# Mutating a minibinder against a DUF2785 domain-containing protein

The target was a DUF2785 domain-containing protein from Leuconostoc mesenteroides.

Target sequence: MDNKNDKLSIFTRSFTALFLASLSYRHNNHSFLSQSQQRQIIEQSIDYIQNEHDFRGLTNDGWAHGIAHIADLLDEVVDFTTFTHNDSILVINAIKNILHNSFLFTADEPGRMVIPVLHLINKNIISDDELNNWITLLNDLKVYNFNAYSNVSLFMIKLQAHLLIAYPGFE

Starting minibinder: RKRVIRYFRILTLQMFEEFEEEYRENGGDPSDPQYQKLRALLETFASASRGRGSKEELEAILRSD

The two are predicted to dock like this:
């Protein structure tokens, strides 16, 4: 049962993610956040993506844009000097769980989530073995579910397209 | 990173085959617009993966909704 407080919460969380993404972007261009402030933003970002259950992009009250905003935020926090390997593992596992959800994404949310993952791959913070294990689990859909297949397939196609453009000459 | 890229490609193509089979076996409507959109993207990716694709095909994938 959906209620007005839950809907207001999704807009508040999405707006908070947008603000934090803008703040993090400014920090990455001209450092001003303390290490404690960086950790606080990282932990809130991970908590948000791990615990968000309302993935509506469009509501009767307008666009929430939650996945897009958290993807932008994650793409910035990856560059914080306090961002750790454990944080990266938490991020990719949270993304996997969202893609496996029964919710069908229709506004390119899987494509938006590729961006912070590609950023992590390019930083080499995650080992090749860890990446291969993670992608194996991402593609392991044990029960038929069209929405999960669609979400994962769109993510994989866009991730692979980015990689093939970035690393030409690999087959 | 070369082995990672190859592994991801193999898994993507395997998922495409499994998806087509599972969709048919579960009575999926081949005219469903969401299914047709996904199938078209997967076919474009398969073409690009076989070395006949171009940067333009890869960029088209990235621009798609």

All structures and binding changes here are computational predictions, not experimental observations.

## The middle of helix 1 and its neighbors

Step 1 made R6G/M15W/Q34L in the binder. In helix 1, R6 had grazed target E171, and M15 had lain against target N139, L141, Y149, V152 and S153. Q34, in helix 2, had touched target L104 and F146. Computed binding stayed about level, and the starting design remained the running best. W15 kept methionine's partners and hydrogen-bonded to S153, while L34 lost F146 and G6 had no stable contact. The site apparently had room for a larger side chain.

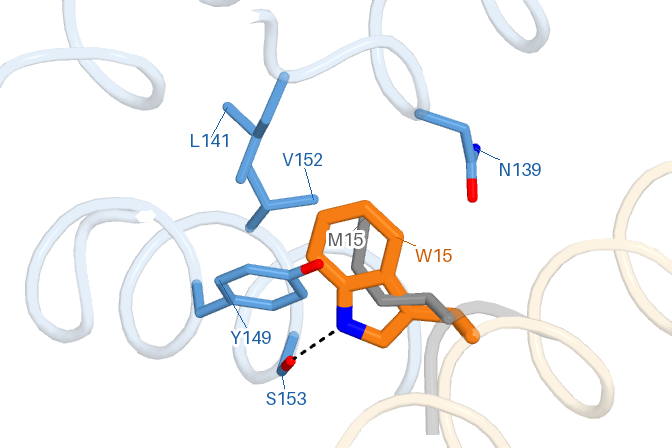
M15W, with the old side chain gray, the new one orange, and target N139, L141, Y149, V152 and S153 blue. Dashes in these pictures mark polar contacts in a single prediction; the discussion ignores those that don't recur across predictions.

Step 2 tried Y35Q/K55R/E59Q. Y35, in helix 2, had rested on target F146, while K55 and E59, in helix 3, had only brushed target I165. The variant ranked far lower and was dropped. Q35 hardly reached F146, and the other two stayed marginal. Losing the aromatic pairing was the likeliest cause.

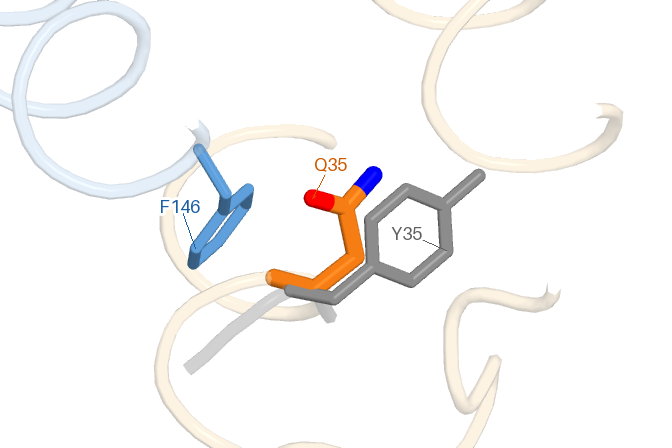
Y35Q beside target F146.

Step 3 combined M15A/L41W. M15 had filled the patch around target Y149 and V152, and L41, in helix 2, had skimmed target L154 and I157. Computed binding went down sharply, so neither was kept. A15 made only a backbone hydrogen bond to Y149. W41 settled against L154 and I157, but binder I61 lost target I157 and A161. Both an emptied patch and crowding by tryptophan were plausible costs.

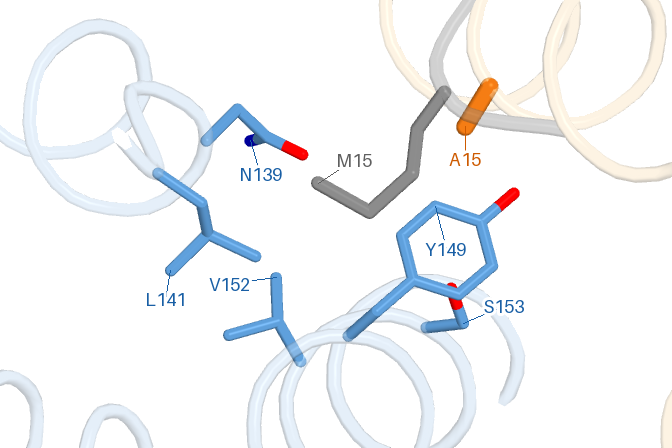
M15A among target N139, L141, Y149, V152 and S153.

## The N-terminus and the flanking helices

Step 4 introduced R1K/K55R. R1, in the opening loop, had hydrogen-bonded to target N124 and the I121 backbone and formed a salt bridge with target D128. K55 had been at the fringe of target I165. The pair was predicted to bind better and became the running best. K1 kept the N124 bond and lay against I121 and target Y167, without the salt bridge, while R55 stayed peripheral. Binder V4 and I5 gained target L131 and F170, respectively, suggesting a snugger fit at the start of helix 1.

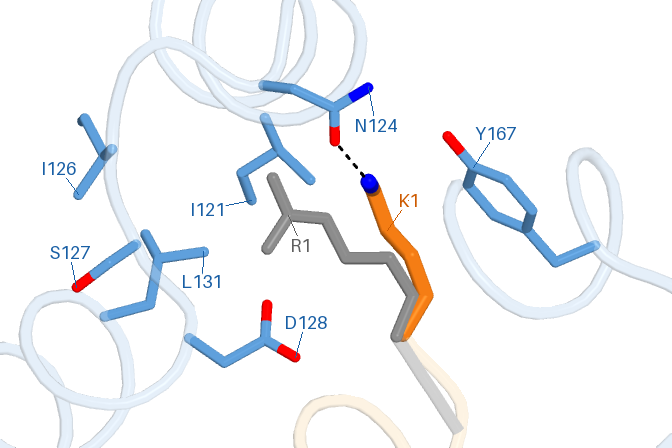
R1K with target I121, N124, I126, S127, D128, L131 and Y167.

Step 5 tested F8Y/L41F/L62I. F8, in helix 1, had nestled among target L131, I135, L159, Q160 and L163. L41 had touched target I157, and L62, in helix 3, target K158, A161 and H162. The design ranked far lower and was discarded. It could not be placed reliably on the target, so its contacts were unknown. A hydroxyl in the largely nonpolar site of F8 may have been costly, but that mutation was not tested alone.

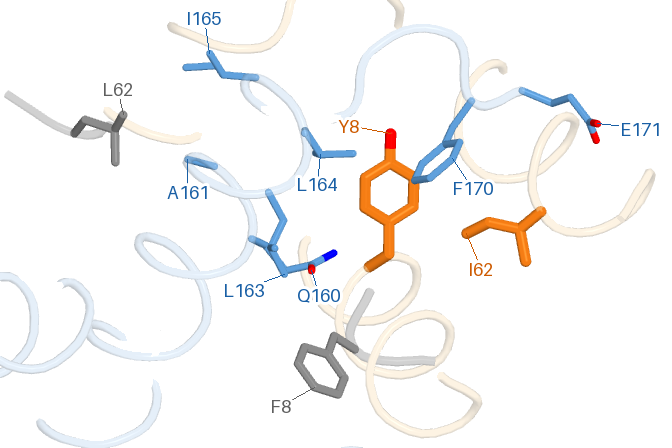
F8Y and L62I, laid onto the earlier design's pose, with target Q160, A161, L163, L164, I165, F170 and E171.

Step 6 made Y7M/T12V/L41V. In helix 1, Y7 had leaned on target N132 and I135 and hydrogen-bonded to target T136, and T12 had met target M156. L41 had met target I157. This set was predicted to bind much worse and was set aside. M7 retained only N132, whereas V12 kept M156 and V41 touched both I157 and target L154. The loss of tyrosine's ring and hydroxyl probably mattered most.

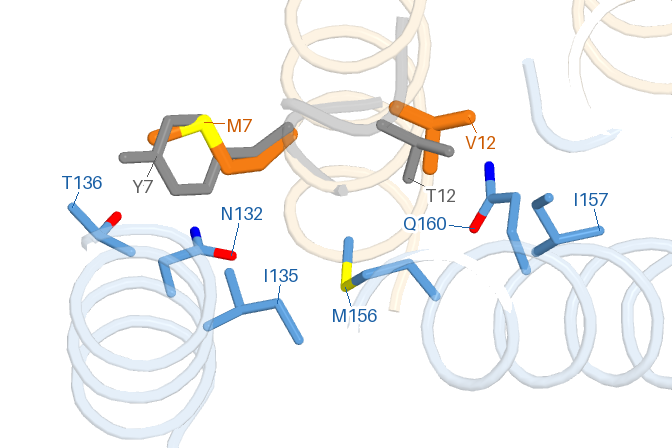
Y7M and T12V with target N132, I135, T136, M156, I157 and Q160.

Step 7 brought together M15S/Q34R/L62I. M15 had covered target N139, Y149, V152 and S153, Q34 had touched target F146, and L62 had sat on target K158, A161 and H162. Computed binding went down steeply, and the running best stood. S15 made no lasting contact, R34 moved to target L104, and I62 stayed near leucine's partners. The whole binder shifted, pulling K1 from target I121 and N124. As with alanine, a small residue at 15 seemed unable to anchor the helix.

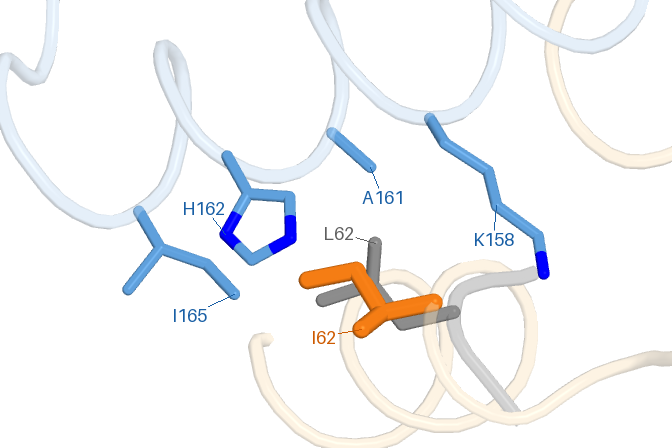
L62I against target K158, A161, H162 and I165.

Step 8 tried K1I/L58I/L62Y. K1 had contacted target I121, N124 and Y167. In helix 3, L58 had rested on target A161, L164 and I165, and L62 on target K158, A161 and H162. The variant ranked much lower and was not retained. I1 traded the N124 bond for a backbone hydrogen bond to target D128, and I58 kept the same partners. Y62 touched H162 and I165 but left K158 and A161, perhaps because the ring was too bulky to sit there.

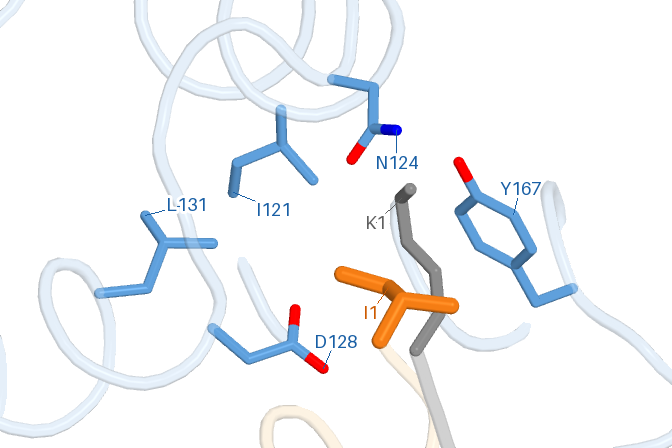
K1I with target I121, N124, D128, L131 and Y167.

## Along helix 1

Step 9 paired V4L/F19Q, both in helix 1. V4 had touched target D128 and L131, and F19 had lain against target F146 and Y149. The pair was predicted to bind worse and was dropped. L4 kept only L131, which binder F8 lost. Q19 still reached both rings, but a polar amide probably complemented them less well than phenylalanine had.

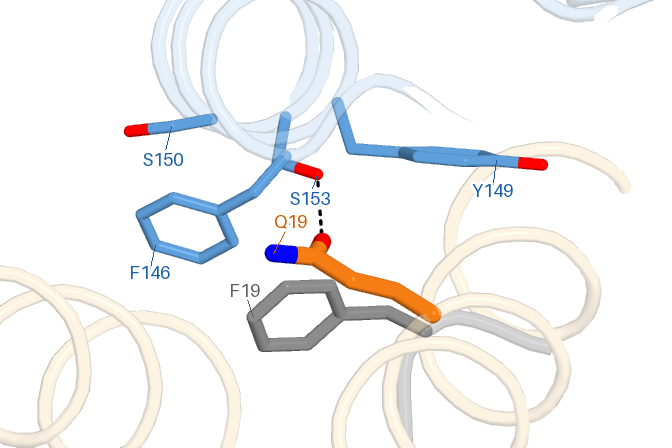
F19Q near target F146, Y149, S150 and S153.

Step 10 made K1L/L62I. K1 had rested on target I121 and Y167 and hydrogen-bonded to target N124, while L62 had contacted target K158, A161 and H162. The ranking was essentially unchanged, so the running best stayed. L1 lost the N124 bond but added target F170 and a backbone hydrogen bond to target D128. I62 held A161 and H162 and made a backbone hydrogen bond to K158. Both swaps appeared tolerable, which made L62I a less likely culprit in steps 5 and 7.

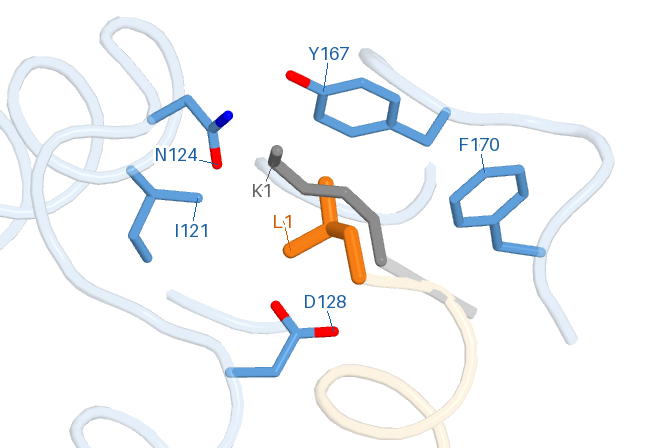
K1L with target I121, N124, D128, Y167 and F170.

Step 11 tested R9Q/E22T in helix 1. R9 had lightly touched target Q160 and E171, and E22 had lain against target Y144. Computed binding went down, and neither was carried forward. Q9 still grazed Q160, and T22 still met Y144, so the contacts explained little. Removing a positive charge near E171 may have hurt, as may threonine's weaker preference for helices.

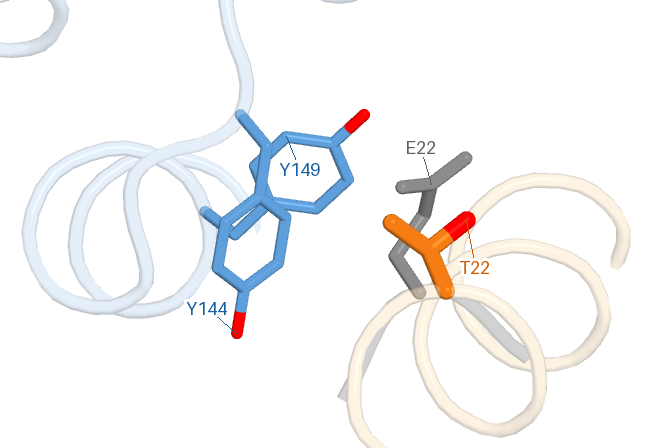
E22T beside target Y144 and Y149.

## The face around target Q160 and A161

Step 12 combined L41Y/F45Y/S64D. In helix 2, L41 had touched target I157, and F45 both I157 and target Q160. S64, in the binder's tail, had made a backbone hydrogen bond to target K158. The design ranked lower and was set aside. Y41 moved to target L154, Y45 hydrogen-bonded to Q160, and both left I157, as did binder I61. D64 lost its bond and approached target D108. Uncovering I157 and bringing like charges together probably outweighed the new hydrogen bond.

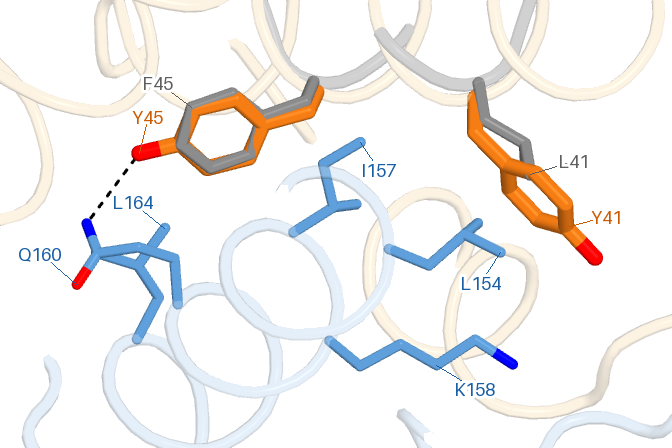
F45Y and L41Y with target L154, I157, K158, Q160 and L164.

Step 13 tried N26E/L58F/I61T. N26, in helix 1, had touched target Y144. In helix 3, L58 had covered target A161, L164 and I165, and I61 target I157 and A161. The variant was predicted to bind far worse and was discarded. No trustworthy binding arrangement emerged. A bulky ring at 58 and a smaller, polar residue at 61 may have spoiled the close nonpolar fit around A161.

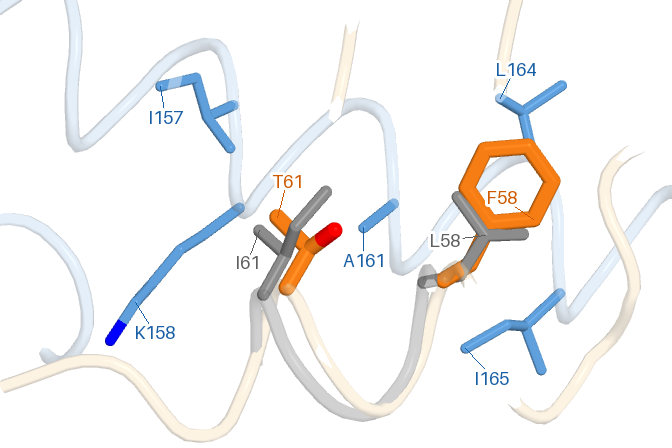
L58F and I61T with target I157, K158, A161, L164 and I165.

Step 14 introduced I5S/F8L/G53F. I5, in helix 1, had contacted target L163, Y167 and F170, with a backbone hydrogen bond to target Q160. F8 had sat among target L131, I135, L159, Q160 and L163, and G53, in the loop before helix 3, had made no stable contact. Computed binding went up, making this the running best. S5 gave up L163 and Y167 but added a side-chain hydrogen bond to Q160. L8 touched I135, L159, Q160 and target M156, and F53 reached target L164. The polar bond, leucine's fit and the new nonpolar contact could each have helped.

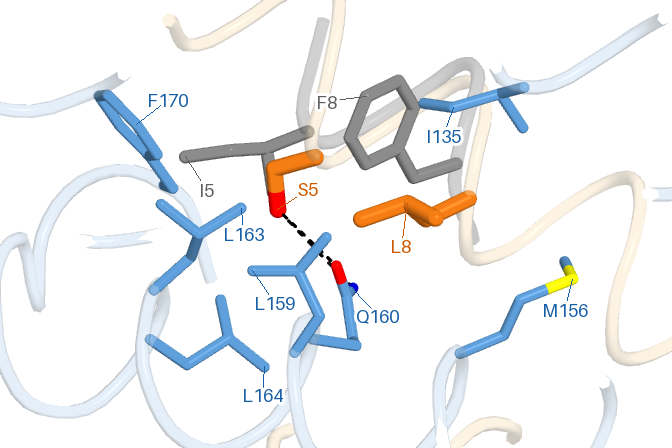
F8L and I5S with target I135, M156, L159, Q160, L163, L164 and F170.

## Aromatic contacts and helix 3

Step 15 made Y7F/E22F/L62I. Y7 had contacted target N132 and I135 and hydrogen-bonded to target T136. E22 had touched target Y144, and L62 target K158, A161 and H162. The design ranked far lower and was dropped. F7 kept its packing but lost the hydrogen bond, F22 added target Y149, and I62 changed little. Together with step 6, this pointed to the Y7 hydroxyl, although replacing E22 had also accompanied an earlier decline.

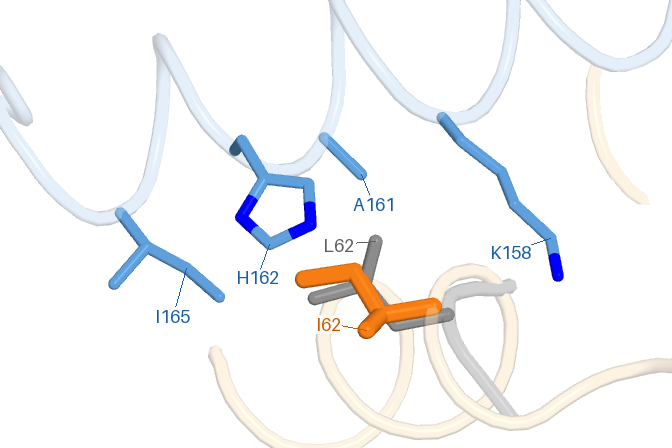
L62I with target K158, A161, H162 and I165.

Step 16 paired F19W/F45M. F19 had lain against target F146 and Y149, and F45 against target I157 and Q160. Computed binding went down, leaving the running best in place. Both new residues kept those partners, but binder M15 lost target Y149 and V152. The larger W19, a turn away, may have displaced it, or flexible M45 may have covered I157 less well.

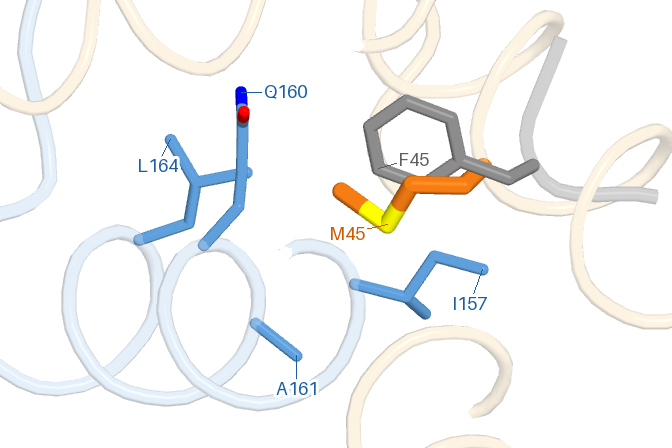
F45M with target I157, Q160, A161 and L164.

Step 17 tested L41H/L58V/L62I. L41 had touched target I157, L58 target A161, L164 and I165, and L62 target K158, A161 and H162. This set was predicted to bind better and became the running best. H41 moved to target L154, V58 kept leucine's partners, and I62 added I165 while holding K158 only through a backbone hydrogen bond. Binder S5, R6 and R9 gained contacts with target L163, E171 and Q160, respectively. Compact valine may have let the helices settle closer, though no mutation could be credited alone.

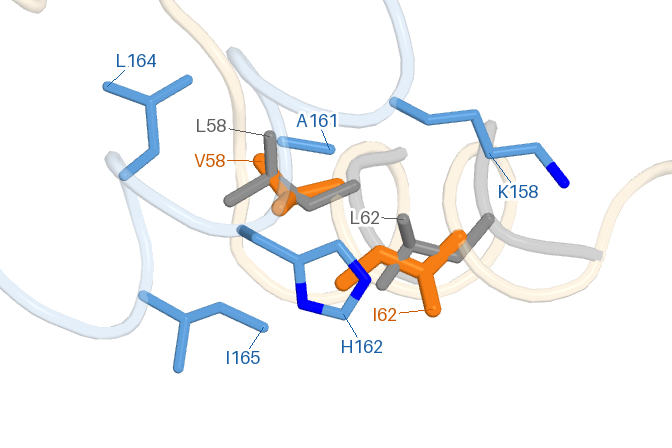
L62I and L58V with target K158, A161, H162, L164 and I165.

## The whole interface

The step 17 design was the overall best, carrying R1K/I5S/F8L/L41H/G53F/K55R/L58V/L62I. It ranked far higher than the start, and its interface was predicted with confidence.

Final minibinder: KKRVSRYLRILTLQMFEEFEEEYRENGGDPSDPQYQKLRAHLETFASASRGRFSREEVEAIIRSD

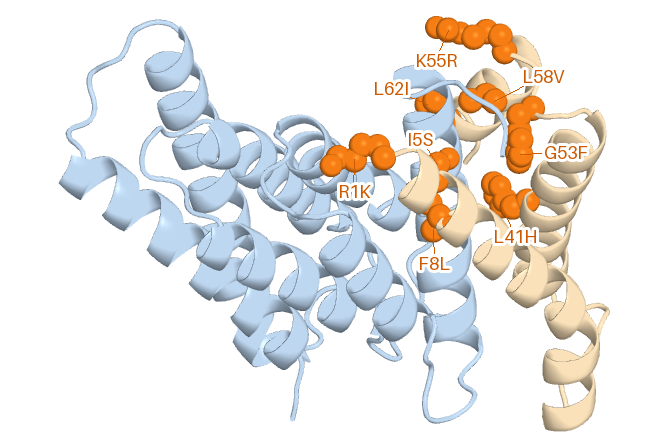
The final complex, with the target pale blue, the binder pale orange and the side chains that differ from the start as orange spheres.

Because mutations came in groups, the preferences at single positions remained inferences. In helix 1, the predictions favored a large, mostly nonpolar residue at 15 against target Y149 and V152, and leucine at 8 against target I135, M156 and L159. They also favored Y7 and S5 as hydrogen-bond partners for target T136 and Q160. Lysine or leucine suited position 1, and R9 ended in a salt bridge with target E171.

Elsewhere, the predictions favored keeping F19 and Y35 by target Y149 and F146, E22 by target Y144, and F45 over target I157. Around target A161, the preferred residues were the compact aliphatics V58, I61 and I62, with F53 reaching target L164. Histidine was the only replacement at 41 to appear in a higher-ranking design.

The predictions argued against small residues at 15, removing the Y7 hydroxyl or adding one at 8, replacing the rings at 19, 35 or 45, aromatics at 58 or 62, and a negative charge at 64 beside target D108.